The target is methyltransferase type 12 from Hyphomicrobiales.

Target sequence: MSQNQLASLSAFRQNDLESRLRLQGHWPARGTMVPSGVGRANIQGAKHDFAAAYNSRWPHAYFRAHLSLDYVIPDRAKPVFERIFADYRRVRKKARLKIIDVGCSYGINAALLRTDLNLDDLYAAYLRPSGSLSRRQEIEHRAFFRNRGLRDDIQFVGVDPSFRAVRYARVLGLLEAGIMADLETRDLTVEERRDLAGADIVISTGCVGYATERTFARVYDASATSRPWVVAFAMHPFSYDNIAMALRDFGLETRLVDRFRLRQRRFSTVRERRAILTAMTKLGMEDRLERTTGYIYASCHISAPPGELV

Starting minibinder sequence: MIVIELPGIRIRDLQKVIEILLDFADELEDDTGLSVNFTAEDDSEDDSDEGTATLTLIISKPAR

The two are predicted to dock like this:
Amino acid sequence: MSQNQLASLSAFRQNDLESRLRLQGHWPARGTMVPSGVGRANIQGAKHDFAAAYNSRWPHAYFRAHLSLDYVIPDRAKPVFERIFADYRRVRKKARLKIIDVGCSYGINAALLRTDLNLDDLYAAYLRPSGSLSRRQEIEHRAFFRNRGLRDDIQFVGVDPSFRAVRYARVLGLLEAGIMADLETRDLTVEERRDLAGADIVISTGCVGYATERTFARVYDASATSRPWVVAFAMHPFSYDNIAMALRDFGLETRLVDRFRLRQRRFSTVRERRAILTAMTKLGMEDRLERTTGYIYASCHISAPPGELV
Amino acid sequence: MIVIELPGIRIRDLQKVIEILLDFADELEDDTGLSVNFTAEDDSEDDSDEGTATLTLIISKPAR
Repeated sequence: MSQNQLASLSAFRQNDLESRLRLQGHWPARGTMVPSGVGRANIQGAKHDFAAAYNSRWPHAYFRAHLSLDYVIPDRAKPVFERIFADYRRVRKKARLKIIDVGCSYGINAALLRTDLNLDDLYAAYLRPSGSLSRRQEIEHRAFFRNRGLRDDIQFVGVDPSFRAVRYARVLGLLEAGIMADLETRDLTVEERRDLAGADIVISTGCVGYATERTFARVYDASATSRPWVVAFAMHPFSYDNIAMALRDFGLETRLVDRFRLRQRRFSTVRERRAILTAMTKLGMEDRLERTTGYIYASCHISAPPGELV
Repeated sequence: MIVIELPGIRIRDLQKVIEILLDFADELEDDTGLSVNFTAEDDSEDDSDEGTATLTLIISKPAR
């Protein structure tokens, strides 16, 4: 498609988009849609992440990237979460759980925790031959989860800045609600707080370091009256200290659970390996596993009200 | 590459607008084979839902 054909098509489609927004009453709160081919968008565009795989309509690019690095922590964390969920059910006398997944992506934790699937099963289901943007794939993925059945005693609300990943997970029925937000850059809306309210457990497997205490505090505050536990894996060398401090302000104590140190993924490059090992040395972190296996590991942190962690 | 900015979206409407954008992007991609990417950025220093955000769509040829 030529540049002239692209520009002409874009103008026609912009009129369609404007009409949809006006019919829904969401426009204009501040002004008219600004069609821009260049200009201001290049500063904003330079700022936003070019990891197209994260925002792909289809999850296959995401899973290919993760497969190439042997990203395994959701699979390794599943039995750890199951033990912690059992402990929570015993302490709080609850059979049904509402889980918040911070950094939920395409709903990987929900898929694993609500079924008997493992991560290889998900790779097999999602890794199809390249490139087709087809509603047939969405239908097939829905059928895949429907045929296995989702546990109804565990329900998920997902939080992730990737609009497409969250929507995809929600459309597949993996999430009861999905919050499409970068909570580093904005707070929750009233509706989003309502969706998060009453949670039992907040989990995270891969976003500590990108998400800080700002995200975790905003999420926790929305559910603070139910005093959820928080279970998060922090990829080395990222520190959990600021998150733990913020959670302490909500009345939680945080425990590092050494026996739940889990393999996360391979180093992507020699440069990354050198940088991570150097940072671990400077921080006095034990790096024997990273140094000898070629994998990055993550530490498990559990936060709960005093007296609830044994 | 075509860039469309939607400034001045009220934060309270943000998720509803995002759903409209995703439907639009799906149809555009189905019809044309182009790729649509999104960003969102808060327009104000105030983190309340009383402020506004800018949503940006980036329409380009798909990566090979």

All structures and binding outcomes here are predictions, with no laboratory measurement behind them.

## Variant 1: E27P

Glu27, in helix 1 of the binder, has no lasting contact with the target. With proline in its place, the variant ranks about level with the parent sequence, which is retained.

Pro27 also stays free of the target. The binder moves, however: its Leu22 and Leu55 lose contact with target Phe163, and Leu22 also leaves target Met180. Proline may distort the helix, though the ranking shows no clear cost.

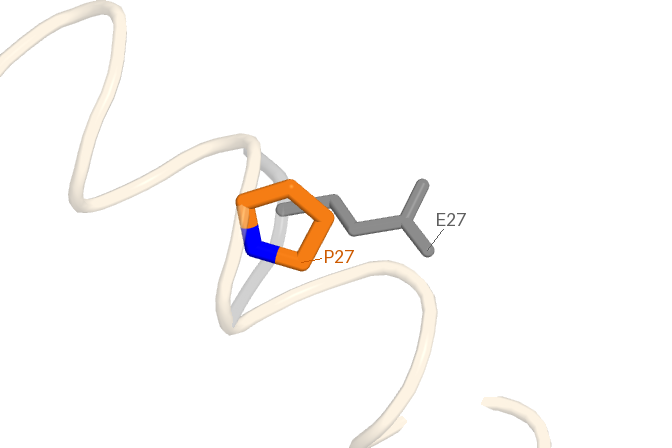
E27P, with the old binder laid onto the new pose, the old side chain gray and the new one orange; target residues, blue in close-ups, are too distant to appear. These views use one predicted model apiece and draw its polar contacts as dashes; the text follows the consensus of the predictions, so the two can differ.

## Variant 2: F38R

Phe38, on binder strand 2, rests against target Phe163. Changing it to arginine gives a variant that scores far below the parent sequence and is dropped.

No reliable binding arrangement is predicted. The two aromatic rings probably form a hydrophobic contact, where a charged side chain would be costly to bury.

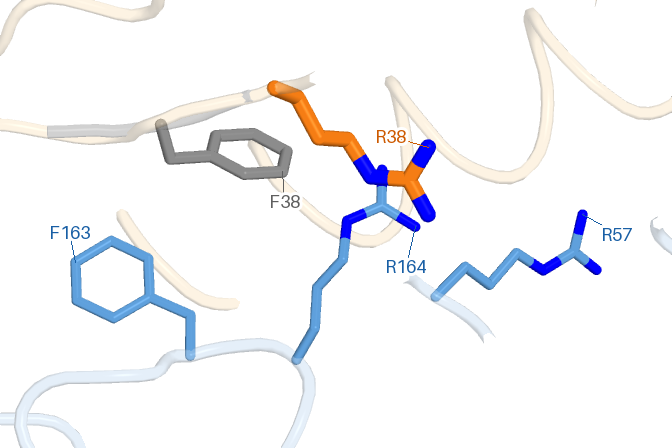
F38R laid onto the earlier pose, with target Arg57, Phe163 and Arg164.

## Variant 3: D26W

Asp26 in binder helix 1 forms salt bridges with target Arg57, Arg164 and Arg167. It also lies against Arg57 and hydrogen-bonds to it through the backbone. With tryptophan here, the modelled interaction gets much weaker, so Asp26 stays.

The binder's placement becomes uncertain. A small carboxylate suits a cluster of arginines, and the bulky, neutral indole likely leaves their charge uncompensated.

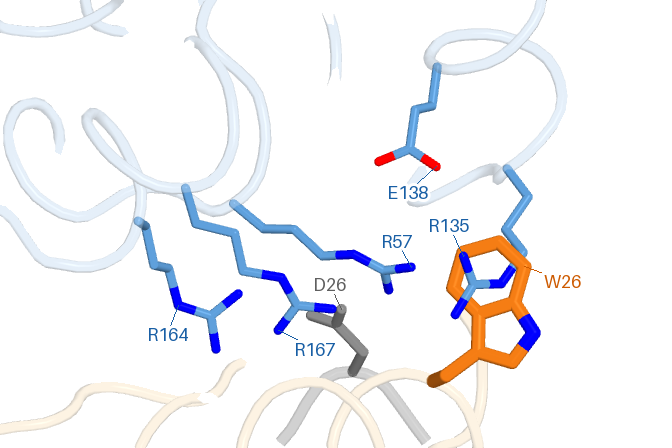
D26W laid onto the earlier pose, among target Arg57, Arg135, Glu138, Arg164 and Arg167.

## Variant 4: Q15T

Gln15, also in binder helix 1, hydrogen-bonds to the backbone of target Gly178. The threonine variant is inferior by the score and is set aside.

It has no well-defined position on the target. Threonine is polar too, but may be too short to reach that backbone, and its branched side chain is less suited to a helix.

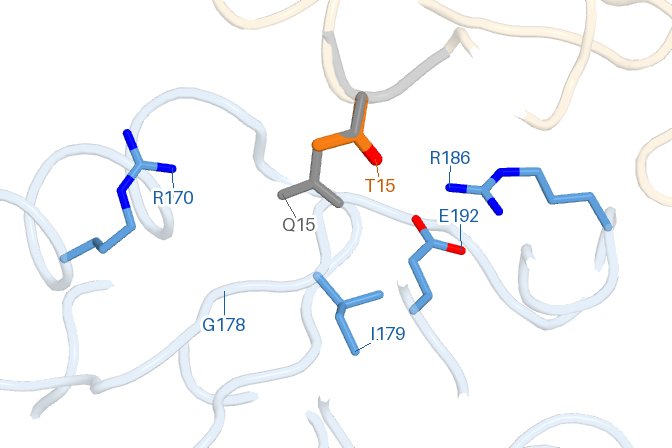
Q15T laid onto the earlier pose, near target Arg170, Gly178, Ile179, Arg186 and Glu192.

## Variant 5: L14S

Leu14 in binder helix 1 leans on target Arg186. Mutation to serine leaves the modelled interaction about as strong as before, and the parent sequence stands.

Ser14 only grazes Arg186. As the binder resettles, its Asp47 gains a backbone-to-backbone hydrogen bond with target Asp187 and close contact with target Arg218. These gains may offset the smaller side chain, or the leucine contact may simply matter little.

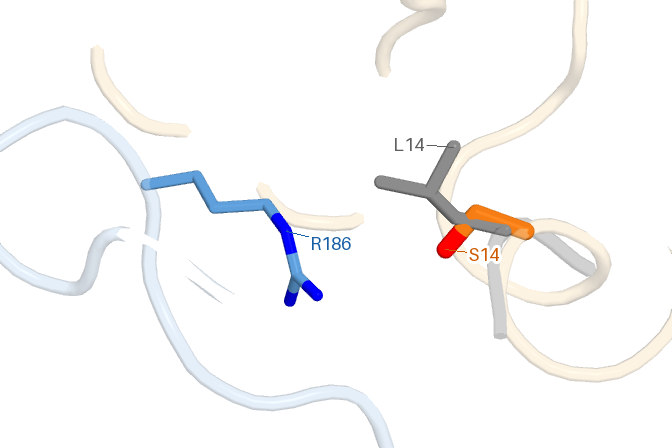
L14S beside target Arg186, with the old binder laid onto the new pose.

## Variant 6: E41A

Glu41 on binder strand 2 makes no persistent contact with the target. An alanine here scores about the same as the parent sequence and is not adopted.

The binder's position changes somewhat, but Ala41 does not engage the target either. The charge at this site appears dispensable.

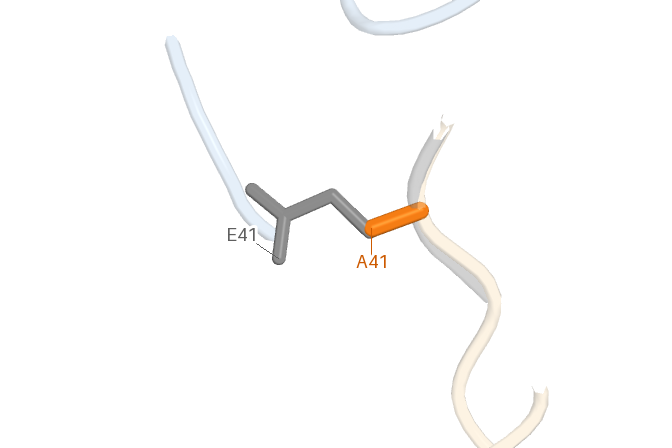
E41A, with the old binder laid onto the new pose and no target residue near enough to draw.

## Variant 7: D47P

Asp47 sits in a binder loop and forms a salt bridge with target Arg218. The proline variant ranks better and becomes the parent sequence.

Pro47 gives up the salt bridge and nestles against target Arg186. Contacts also appear elsewhere: binder Val3 meets target Ile43, the backbone of binder Pro7 hydrogen-bonds to target Trp27, and binder Asp49 touches target Thr189. Proline restricts backbone motion, so it may hold the loop in a shape that seats the binder better. An exposed salt bridge competes with water and can be worth less than such a fit.

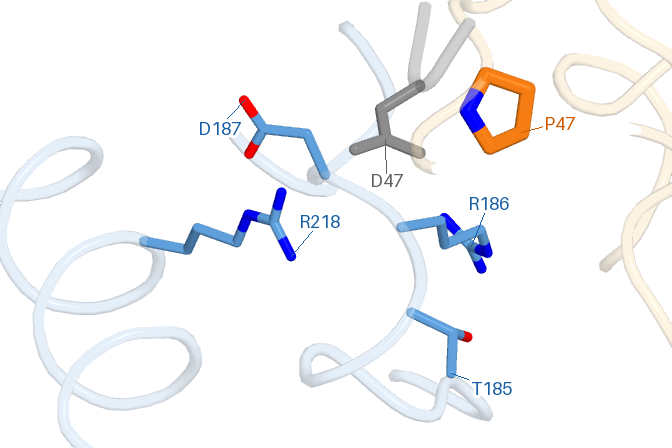
D47P with target Thr185, Arg186, Asp187 and Arg218.

## Variant 8: E19F

Glu19 in binder helix 1 pairs with target Arg170 in a salt bridge. Replacing it with phenylalanine gives a far inferior variant by the score, so the glutamate remains.

The prediction no longer settles on a bound arrangement. As at binder position 26, an aromatic ring seems a poor substitute for an acid facing the target's arginines.

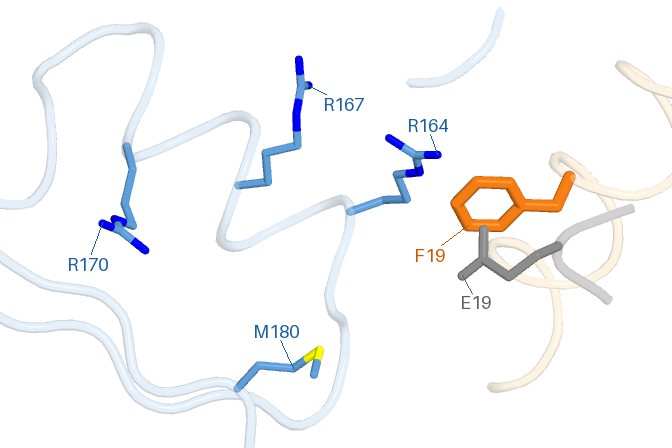
E19F with target Arg164, Arg167, Arg170 and Met180.

## Variant 9: E29D

Glu29, further along the same binder helix, makes a salt bridge with target Arg164. Aspartate keeps the charge and removes one methylene group. This variant ranks far worse than the parent sequence and is discarded.

No dependable complex emerges. The likely lesson is that reach matters as well as charge, since the shorter side chain may not bring its carboxylate to the arginine. Aspartate also favors helices less than glutamate does.

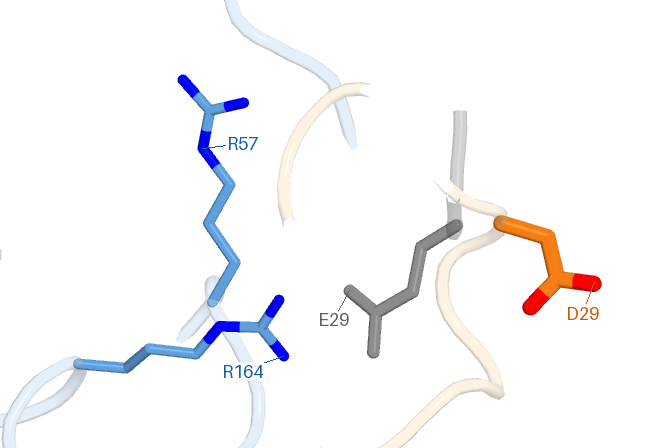
E29D with target Arg57 and Arg164.

## Variant 10: D42L

Asp42 on binder strand 2 lies against target Arg186. With leucine there, the modelled interaction gets stronger, and the mutation joins D47P in the parent sequence.

Leu42 contacts both Thr185 and Arg186 of the target. Binder Pro47 now touches target Asp187, and their backbones share a hydrogen bond. Meanwhile, binder Val3 leaves target Ile43, and binder Asp49 loses a hydrogen bond to the backbone of target Val190. Leucine probably fits the nonpolar parts of the threonine and arginine side chains, a reminder that a nearby arginine does not always call for an acid.

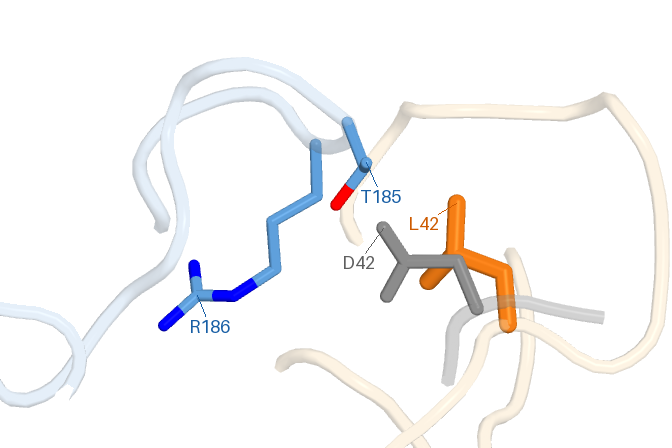
D42L with target Thr185 and Arg186.

## Variant 11: I2L

Ile2 on binder strand 1 touches target Leu6 and Ser10. Its isomer leucine is neither clearly superior nor inferior by the score, and the parent sequence keeps isoleucine.

Leu2 holds only the Ser10 contact, while binder Lys16 gains a salt bridge with target Glu191. The loss and the gain may roughly cancel.

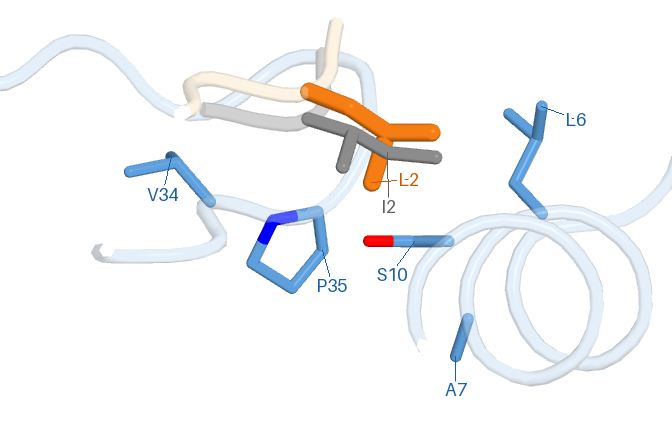
I2L with target Leu6, Ala7, Ser10, Val34 and Pro35.

## Variant 12: E41M

Binder Glu41, still without a stable partner on the target, is now changed to methionine. The variant ranks alongside the parent sequence and is not carried forward.

Met41 finds no partner either. Elsewhere, binder Gln15 trades its contacts with target Glu192 for a hydrogen bond to the backbone of target Gly178, and binder Leu14 parts from target Arg186. Together with the alanine result, this suggests that position 41 contributes little to the interface.

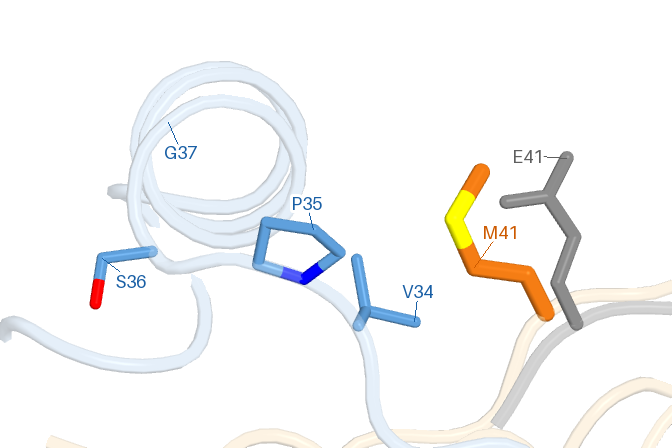
E41M with target Val34, Pro35, Ser36 and Gly37.

## Variant 13: T54L

Thr54 on binder strand 3 has no regular contact with the target. Leucine at this position scores roughly even with the parent sequence, which stays unchanged.

Leu54 remains out of contact. Binder Gln15 hydrogen-bonds to the backbone of target Gly178 instead of that of Met180, and lets go of target Glu192. Added hydrophobic surface presumably helps little when it has nothing to meet.

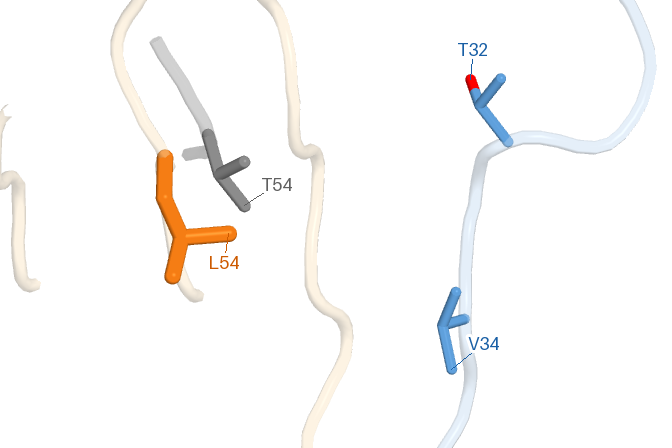
T54L with target Thr32 and Val34.

## Variant 14: D49E

Asp49, in a binder loop, touches target Thr189. Lengthened to glutamate, it gives a variant that scores above the parent sequence and replaces it.

Glu49 keeps the Thr189 contact and hydrogen-bonds to the backbone of target Val190, a bond that Asp49 lost with D42L. The extra methylene probably brings that backbone within reach again. Here, as at binder position 29, the predictions prefer the longer acid.

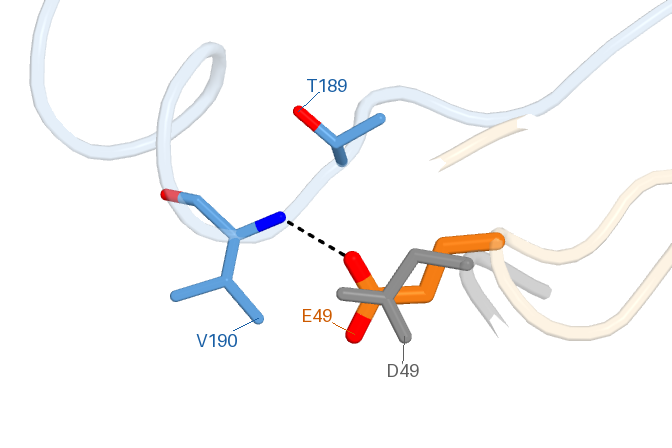
D49E with target Thr189 and Val190.

## Variant 15: M1R

Met1, at the binder's N terminus, only brushes target Gln3, Leu6, Gly37 and Ala41. On mutation to arginine, the modelled interaction gets far weaker, and methionine is kept.

Arg1 has no sustained target contact, and the binder adopts a different placement. A positive charge may be unwelcome here, but such light original contacts do not explain so large an effect.

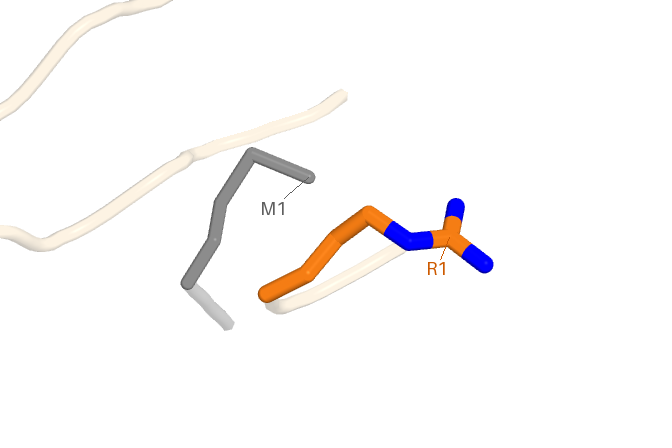
M1R, with the old binder laid onto the new pose and no target residue within drawing distance.

## The resulting design

The best design overall carries D42L, D47P and D49E. It ranks far better than the starting sequence, and its interface is predicted with confidence.

Final sequence: MIVIELPGIRIRDLQKVIEILLDFADELEDDTGLSVNFTAELDSEDPSEEGTATLTLIISKPAR

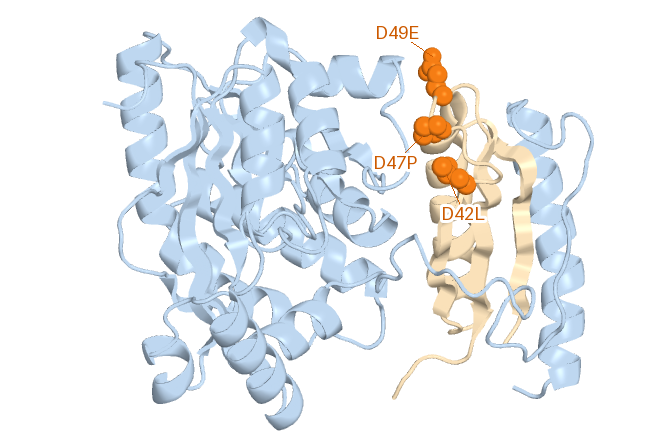
The whole final complex, with the target pale blue, the binder pale orange and the side chains from D42L, D47P and D49E as orange spheres.

## What the target asks of a binder

The predictions favor acids along binder helix 1, facing target Arg57, Arg164, Arg167 and Arg170. Binder Glu19, Asp26 and Glu29 each resist the one replacement tried. Beside this charged patch, target Phe163 takes hydrophobic partners: binder Phe38, along with Ile18, Leu22 and Leu55. At binder position 15, glutamine is preferred to the shorter threonine.

Along target Thr185 to Val190, the favored binder residues are a nonpolar leucine at 42, a rigid proline at 47 and a glutamate at 49 long enough to reach the target backbone. In the final model, binder Val3 and Glu5 also pair through their backbones with target Ser36 and Val34, and binder Leu6 and Ile9 meet target Trp27, though no variant tests these positions.

Binder positions 2, 14, 27, 41 and 54 tolerate the mutations tried without clear benefit. The predictions argue against aromatic rings in place of the acids at 19 and 26, a shorter acid at 29, and arginine at 1 or 38.